# Nanobody mutations against an Abi family protein from Bacteroidota

Target, the Abi family protein: MVTEDIKLILKNLIKSGILPKTMSTRKVVEYLNSKEYHRAKLYLPEFKELLGRRRIGADKNFEFDTLKVIEFEMELQGTISFPVN

Starting nanobody, numbered sequentially along the chain: QVQLQESGGGLVQAGGSLRLSCAASGRTSGIIVMGWFRQAPGKEREFVAAVDWSDGSTYYADSVKGRFTISRDNAKNTVFLQMNSLKPEDTAVYYCAGEVADEDDPDGYDYSYWGKGTQVTVSS

The predicted pose of the binder on its target:
Amino acid sequence: MVTEDIKLILKNLIKSGILPKTMSTRKVVEYLNSKEYHRAKLYLPEFKELLGRRRIGADKNFEFDTLKVIEFEMELQGTISFPVN
Amino acid sequence: QVQLQESGGGLVQAGGSLRLSCAASGRTSGIIVMGWFRQAPGKEREFVAAVDWSDGSTYYADSVKGRFTISRDNAKNTVFLQMNSLKPEDTAVYYCAGEVADEDDPDGYDYSYWGKGTQVTVSS
Repeated sequence: MVTEDIKLILKNLIKSGILPKTMSTRKVVEYLNSKEYHRAKLYLPEFKELLGRRRIGADKNFEFDTLKVIEFEMELQGTISFPVN
Repeated sequence: QVQLQESGGGLVQAGGSLRLSCAASGRTSGIIVMGWFRQAPGKEREFVAAVDWSDGSTYYADSVKGRFTISRDNAKNTVFLQMNSLKPEDTAVYYCAGEVADEDDPDGYDYSYWGKGTQVTVSS
């Protein structure tokens, strides 16, 4: 469960550039560090809204919302960790 | 540097079957994942199925589970989508998609490739 105070802190870290605004699929896989959440699984439809997955342009890579990825990881493990830029 | 070429689309009656193929050519060393997306007129492109190159695990959208099977051949540069029990709502352009590792990208983006698409039309 992510509180409003934690969300504000994360948003400020993103605004300041300390955390990336978005993450590539590879960075998400590395951040979650779990055999369960690997590349092909993250492309399932349920992760589109949950992790903010979107395509970059018409024929481009997927990217994910950093805030949503961190919130998801915190619900899985109950701890805060920051993705590496 | 990678080309993806789909084949096998066409017109089929409801309840019928089709087998799509996608061949990857070029610099295919380091394939991470290959799979299929589809796009019906007026709708967003949606995930259909994928195979993870690391362990061969397969993943399917709920709408196709039990009817579609993704597989790869022993040469490992071709994927197939066996589509059984086809329904009119399966009508779409089917796109092959693949990703190839770029270990040097500082932001962690890998190379993404898309085919031109192949039309599947299921008549009622």

All structures and outcomes here are computed predictions, not experimental measurements.

## Step 1: E99A

E99A, in the nanobody's CDR3, comes out behind the starting design in the prediction. It trades a carboxylate for a methyl group, but neither version has a reliable pose, so contacts cannot explain the loss.

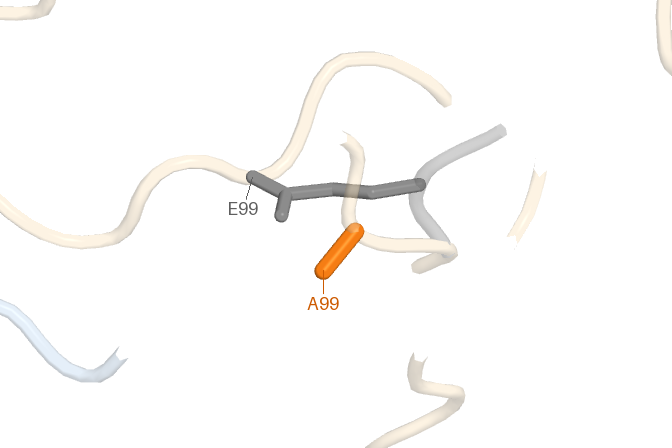
E99A, with the old binder overlaid on the new pose and no target residue near enough to draw; close-ups show old side chains gray, new ones orange and target residues blue. Dashes in these pictures mark polar contacts in a single prediction; only those that persist from model to model count as bonds in the text.

## Step 2: E99Q

E99Q also falls behind the start. Glutamine keeps glutamate's shape without its charge, which suggests that the charge matters, although the binding position remains uncertain. Glu99 stays.

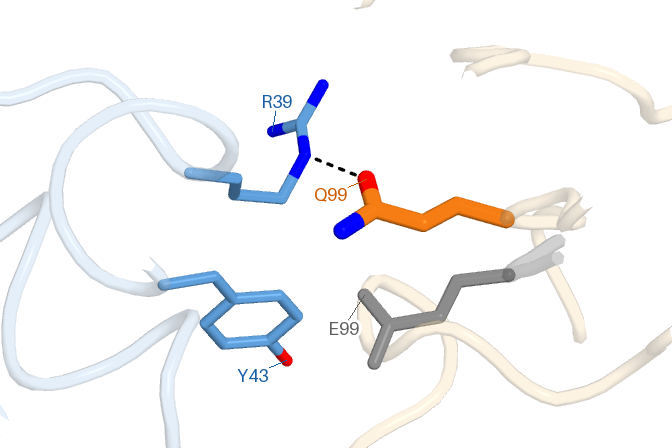
E99Q with target Arg39 and Tyr43.

## Step 3: A101R

With A101R in CDR3, the prediction comes out ahead, and the mutation is kept. A credible pose emerges, with the new arginine lying against target Arg26 in a helix. Both are positive, so packing by the long side chain may outweigh the repulsion.

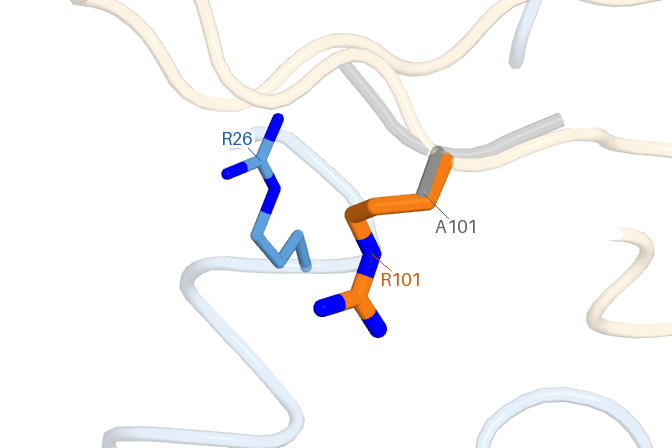
A101R with target Arg26.

## Step 4: D52R

D52R, in CDR2, lands far behind the best design so far. The nanobody's Asp52 rests against target Ala40, whereas the arginine variant has no dependable pose. A long, positive side chain probably fits poorly against this helix, which also carries Arg39 and Lys41.

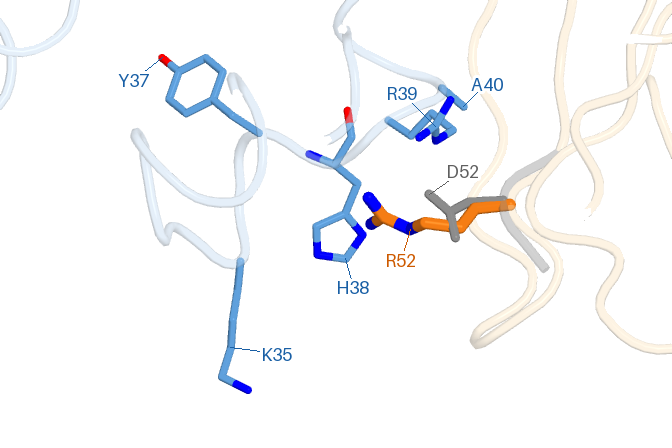
D52R, overlaid on the earlier design's pose, with target His38, Arg39 and Ala40.

## Step 5: I32L, D107E and S112W

Together, I32L, D107E and S112W come out ahead, and all are carried forward. In CDR1, Leu32 packs against target Arg39 as isoleucine did. In CDR3, Glu107 loses the aspartate's backbone hydrogen bond to target Ser24 and finds no lasting partner.

The nanobody's Ser112 touched target Lys60 and hydrogen-bonded to Asn61. Trp112 instead hydrogen-bonds to target Tyr43 and lies against Tyr43, Asn61 and Phe62, spanning helix and strand. That aromatic packing is a plausible source of the gain, but this step cannot separate the mutations.

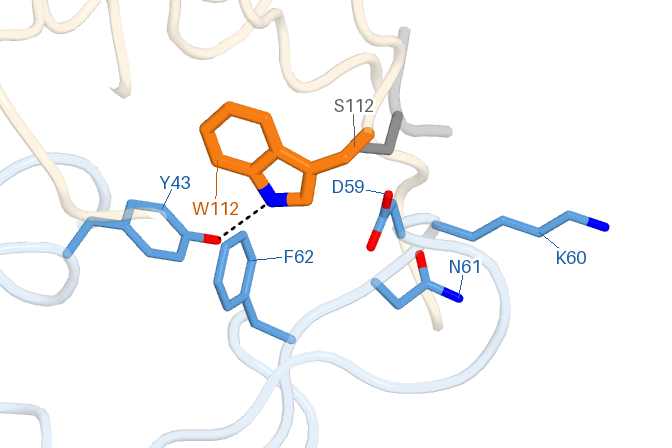
S112W with target Tyr43, Lys60, Asn61 and Phe62.

## Step 6: L32S, D52E and G108L

The combination L32S, D52E and G108L finishes far behind. Ser32 replaces packing against target Arg39 with a hydrogen bond. Glu52 keeps the aspartate's bond to the target's Ala40 backbone and adds one to the Arg39 backbone, but packs against His38 instead of Ala40. Leu108 only grazes target Arg26, losing glycine's backbone hydrogen bond.

Elsewhere, the nanobody's Glu99 stops packing against target Arg39, and Trp112 against Asn61. The new hydrogen bonds apparently cannot make up for these losses.

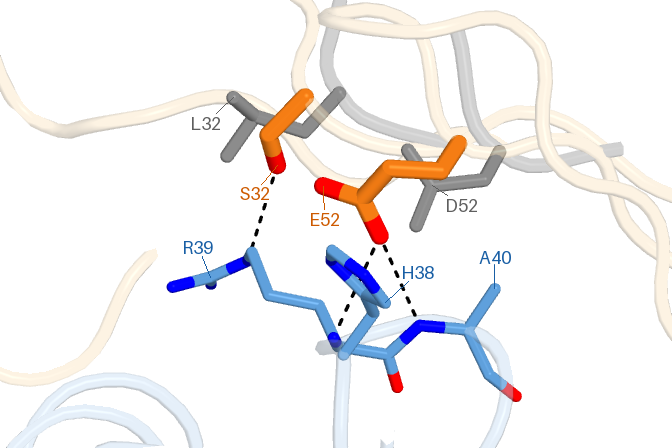
D52E and L32S with target His38, Arg39 and Ala40.

## Step 7: R101W, G108D and W112N

R101W, G108D and W112N put the prediction far behind and leave no reliable pose. They replace the arginine against target Arg26, the glycine bonded to that residue, and the ring against target Tyr43 and Phe62. Any of these changes could be responsible.

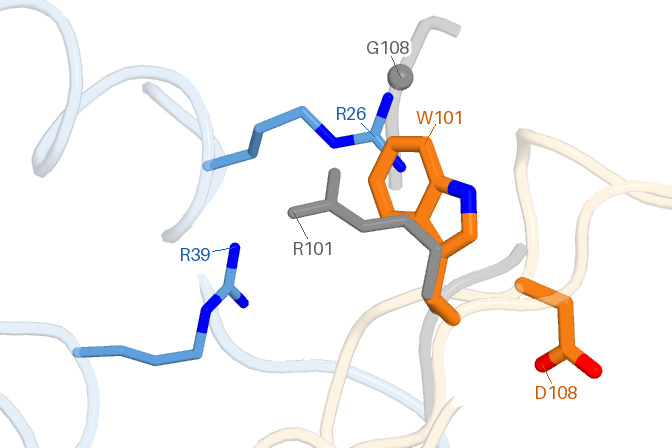
R101W and G108D, overlaid on the earlier design's pose, with target Arg26 and Arg39.

## Step 8: L32Y

L32Y comes out behind the best design so far. Tyrosine packs against target Arg39 just as leucine does, so the contacts offer no clear reason. A rigid ring may simply fit less well.

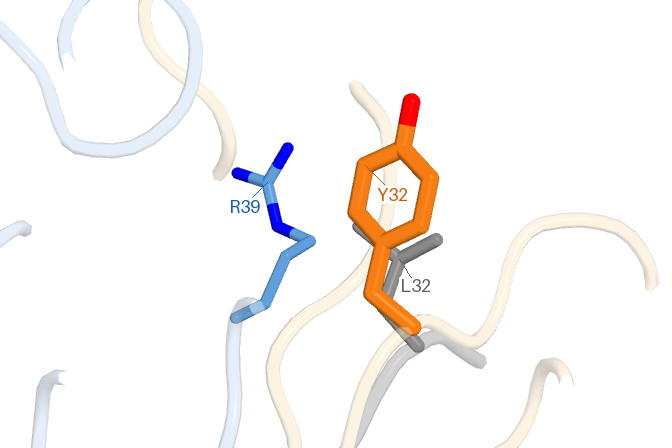
L32Y with target Arg39.

## Step 9: L32I, E99Q and G108P

The design with L32I, E99Q and G108P trails far behind, with no trustworthy pose. The nanobody's Glu99 forms a salt bridge with target Arg39, hydrogen-bonds to Tyr43 and packs against both. Glutamine cannot make that salt bridge, consistent with step 2. Proline also restricts the backbone that bonds to target Arg26, while Ile32 restores the starting residue. Their separate effects are unknown.

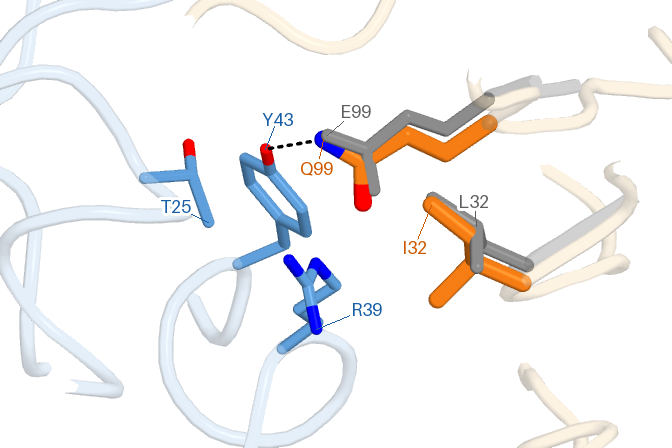
E99Q and L32I with target Thr25, Arg39 and Tyr43.

## Step 10: G108S and D110N

Pairing G108S with D110N in CDR3 leaves the design far behind. The backbone at position 108 switches its hydrogen bond from target Arg26 to Ser24. Asp110 forms salt bridges with target Arg26 and Arg39, whereas neutral Asn110 offers a hydrogen bond to Arg26 and a backbone bond to Asn61. Losing the charge between these arginines is a likely cost, though the serine may contribute.

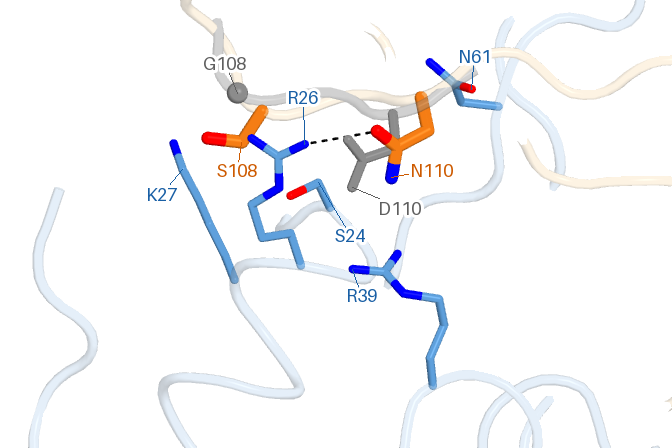
D110N and G108S with target Ser24, Arg26, Arg39 and Asn61.

## Step 11: L32F

L32F falls behind in the prediction. Phenylalanine still packs against target Arg39, and the nanobody's Arg101 is no longer near that like charge, so the contacts do not explain the loss. Since tyrosine also trails, the ring rather than its hydroxyl seems to be the difficulty.

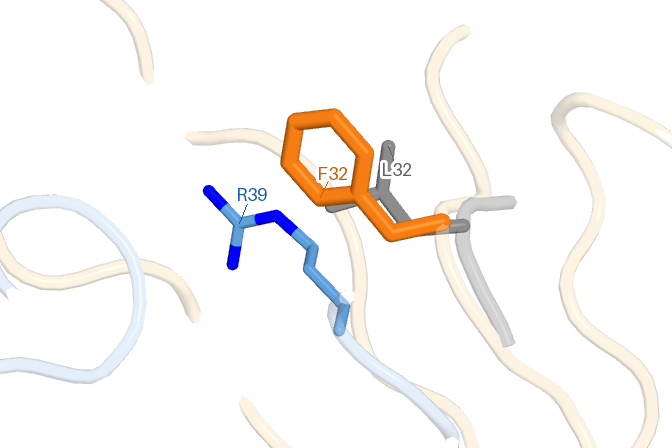
L32F with target Arg39.

## Step 12: W53L and R101E

W53L with R101E comes out behind. Neither residue at CDR2 position 53 touches the target consistently. Glu101 removes the like charge near target Arg26 and Arg39, but makes no salt bridge and only brushes Arg26. Packing may matter more than charge here, although W53L could also affect its own loop.

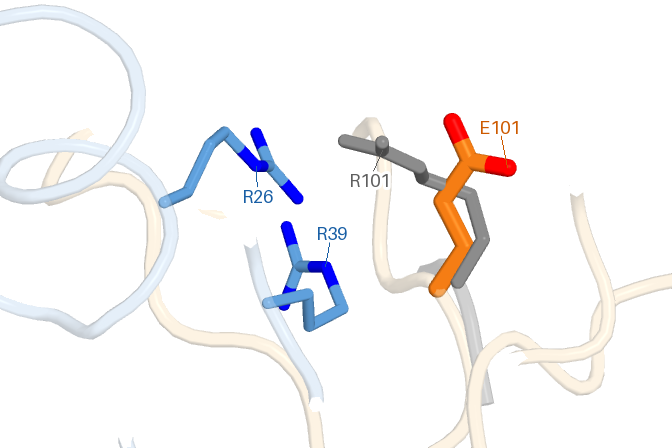
R101E with target Arg26 and Arg39.

## Step 13: Y109M

Y109M, in CDR3, moves ahead and becomes the best design so far. Tyrosine packed against target Ser24 and Ile56, while methionine only skims Arg26 and Asn61, so the gain may be indirect. The nanobody's framework Trp114 gains a hydrogen bond to the target's Lys60 backbone, and Pro106 takes over from Asp102 in making a backbone bond to target Arg26. The flexible side chain may let the loop settle differently.

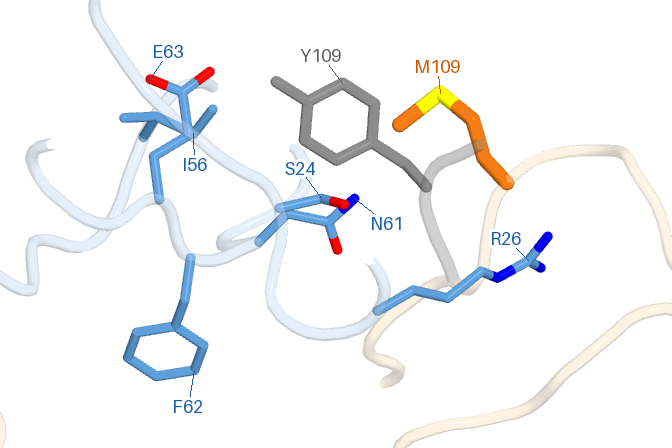
Y109M with target Ser24, Arg26, Ile56 and Asn61.

## Step 14: S57P and Y111T

The prediction puts S57P with Y111T ahead, and both are kept. In CDR2, Pro57 has only slight contact with target His38, as serine did. In CDR3, Thr111 grazes target Lys60 and Asn61, where tyrosine grazed Asn61.

The larger changes lie elsewhere. The nanobody's Met109 now packs against target Ser24 and Ile56, and Arg101 no longer sits close to the target's positive Arg26 and Arg39. These shifts may outweigh a lost hydrogen bond from nanobody Asp55 to target His38.

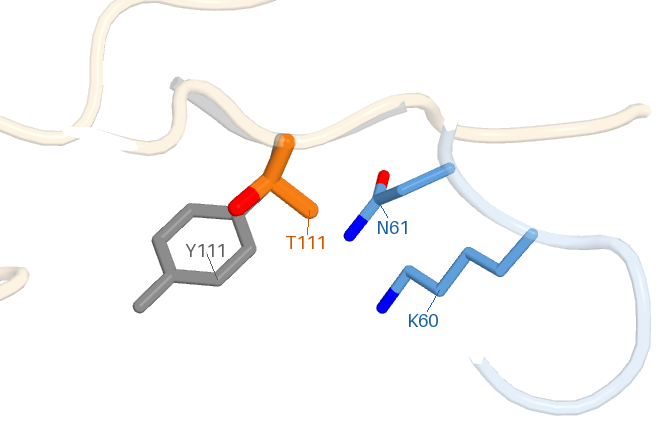
Y111T with target Lys60 and Asn61.

## Step 15: P57S, M109Y and W112F

P57S, M109Y and W112F together drop far behind. Ser57 remains marginal at target His38, and Tyr109 packs against target Ser24 and Ile56 but loses methionine's contact with Asn61. Phe112 preserves the aromatic packing but lacks the ring NH that lets tryptophan hydrogen-bond to target Tyr43.

The nanobody's Arg101 also returns near target Arg26 and Arg39, while Asp110 gains a backbone bond to Asn61. The missing Tyr43 bond and renewed repulsion may both contribute.

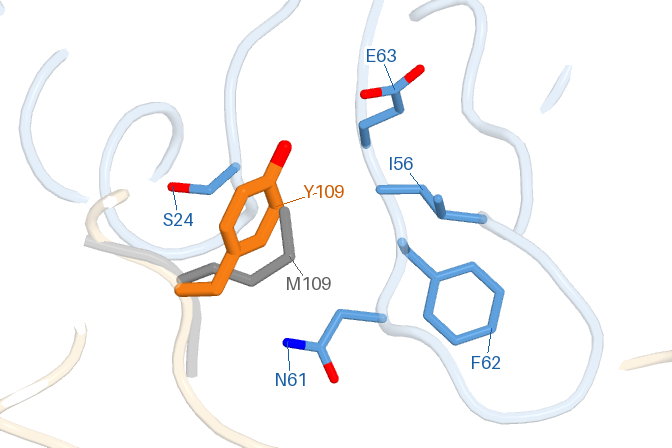
M109Y with target Ser24, Ile56 and Asn61.

## Step 16: D52S, G108P and D110N

With D52S, G108P and D110N, the design comes out far behind and has no credible pose. The replaced residues supplied Asp52's hydrogen bond to the target's Ala40 backbone, Gly108's backbone bonds to target Ser24 and Arg26, and Asp110's salt bridges to target Arg26 and Arg39. The loss cannot be assigned to one mutation.

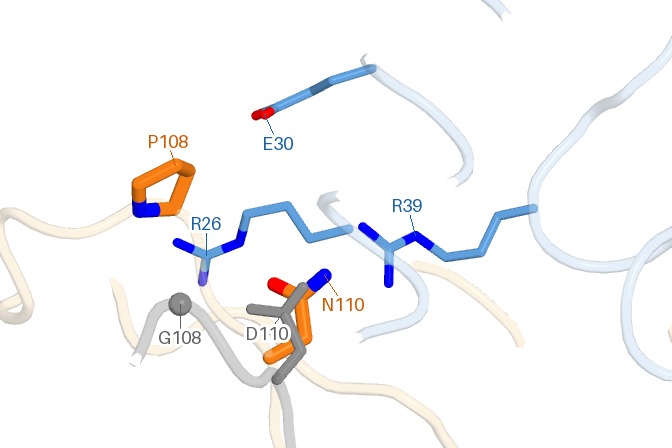
D110N and G108P, overlaid on the earlier design's pose, with target Arg26, Glu30 and Arg39.

## Step 17: V33Y

V33Y, in CDR1, ends far behind the best design so far. Valine packs against target Arg39 and Ala40, whereas the tyrosine variant has no settled pose. The space against this helix is probably too tight for a ring.

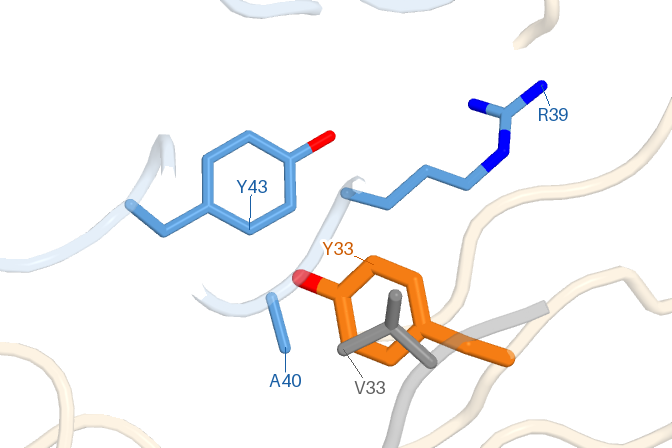
V33Y with target Arg39, Ala40 and Tyr43.

## The overall best design

The design from step 14 is the best overall, carrying I32L, S57P, A101R, D107E, Y109M, Y111T and S112W. It comes out far ahead of the start in the prediction, with moderate confidence in its interface.

Final nanobody: QVQLQESGGGLVQAGGSLRLSCAASGRTSGILVMGWFRQAPGKEREFVAAVDWSDGPTYYADSVKGRFTISRDNAKNTVFLQMNSLKPEDTAVYYCAGEVRDEDDPEGMDTWYWGKGTQVTVSS

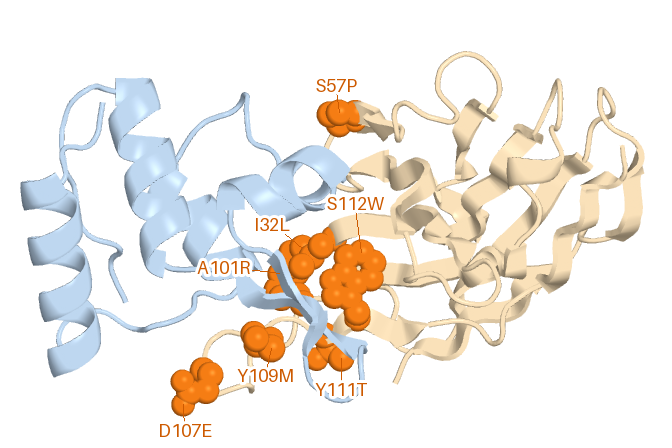
The final complex, with the target pale blue, the binder pale orange and side chains that differ from the start as orange spheres.

## What this target wants from a binder

The predictions favor acidic side chains facing the target's arginines: Glu99 at Arg39, and Asp110 between Arg26 and Arg39. Against the target's Arg39 and Ala40, they favor aliphatic Leu32 and Val33, with short Asp52 bonding to the Ala40 backbone. Arginine beats alanine at nanobody position 101, though it has no steady contact in the final model.

The favored CDR3 also has flexible Met109 against target Ser24, Ile56 and Asn61, Gly108 bonding to Ser24 and Arg26, and Trp112 packing against Tyr43 and Phe62 while hydrogen-bonding to Tyr43. The framework extends the modelled interface: Phe37 and Trp114 meet target Phe62, Phe47 covers target Tyr43, Leu44 and Pro45, and Glu44 pairs with target Lys48.

Single mutations argue against rings at nanobody positions 32 and 33, arginine at 52 and neutral replacements at 99. Every design replacing Gly108, Asp110 or Trp112 falls far behind, but always alongside other mutations, so the predictions favor keeping those residues with less certainty about each one's share.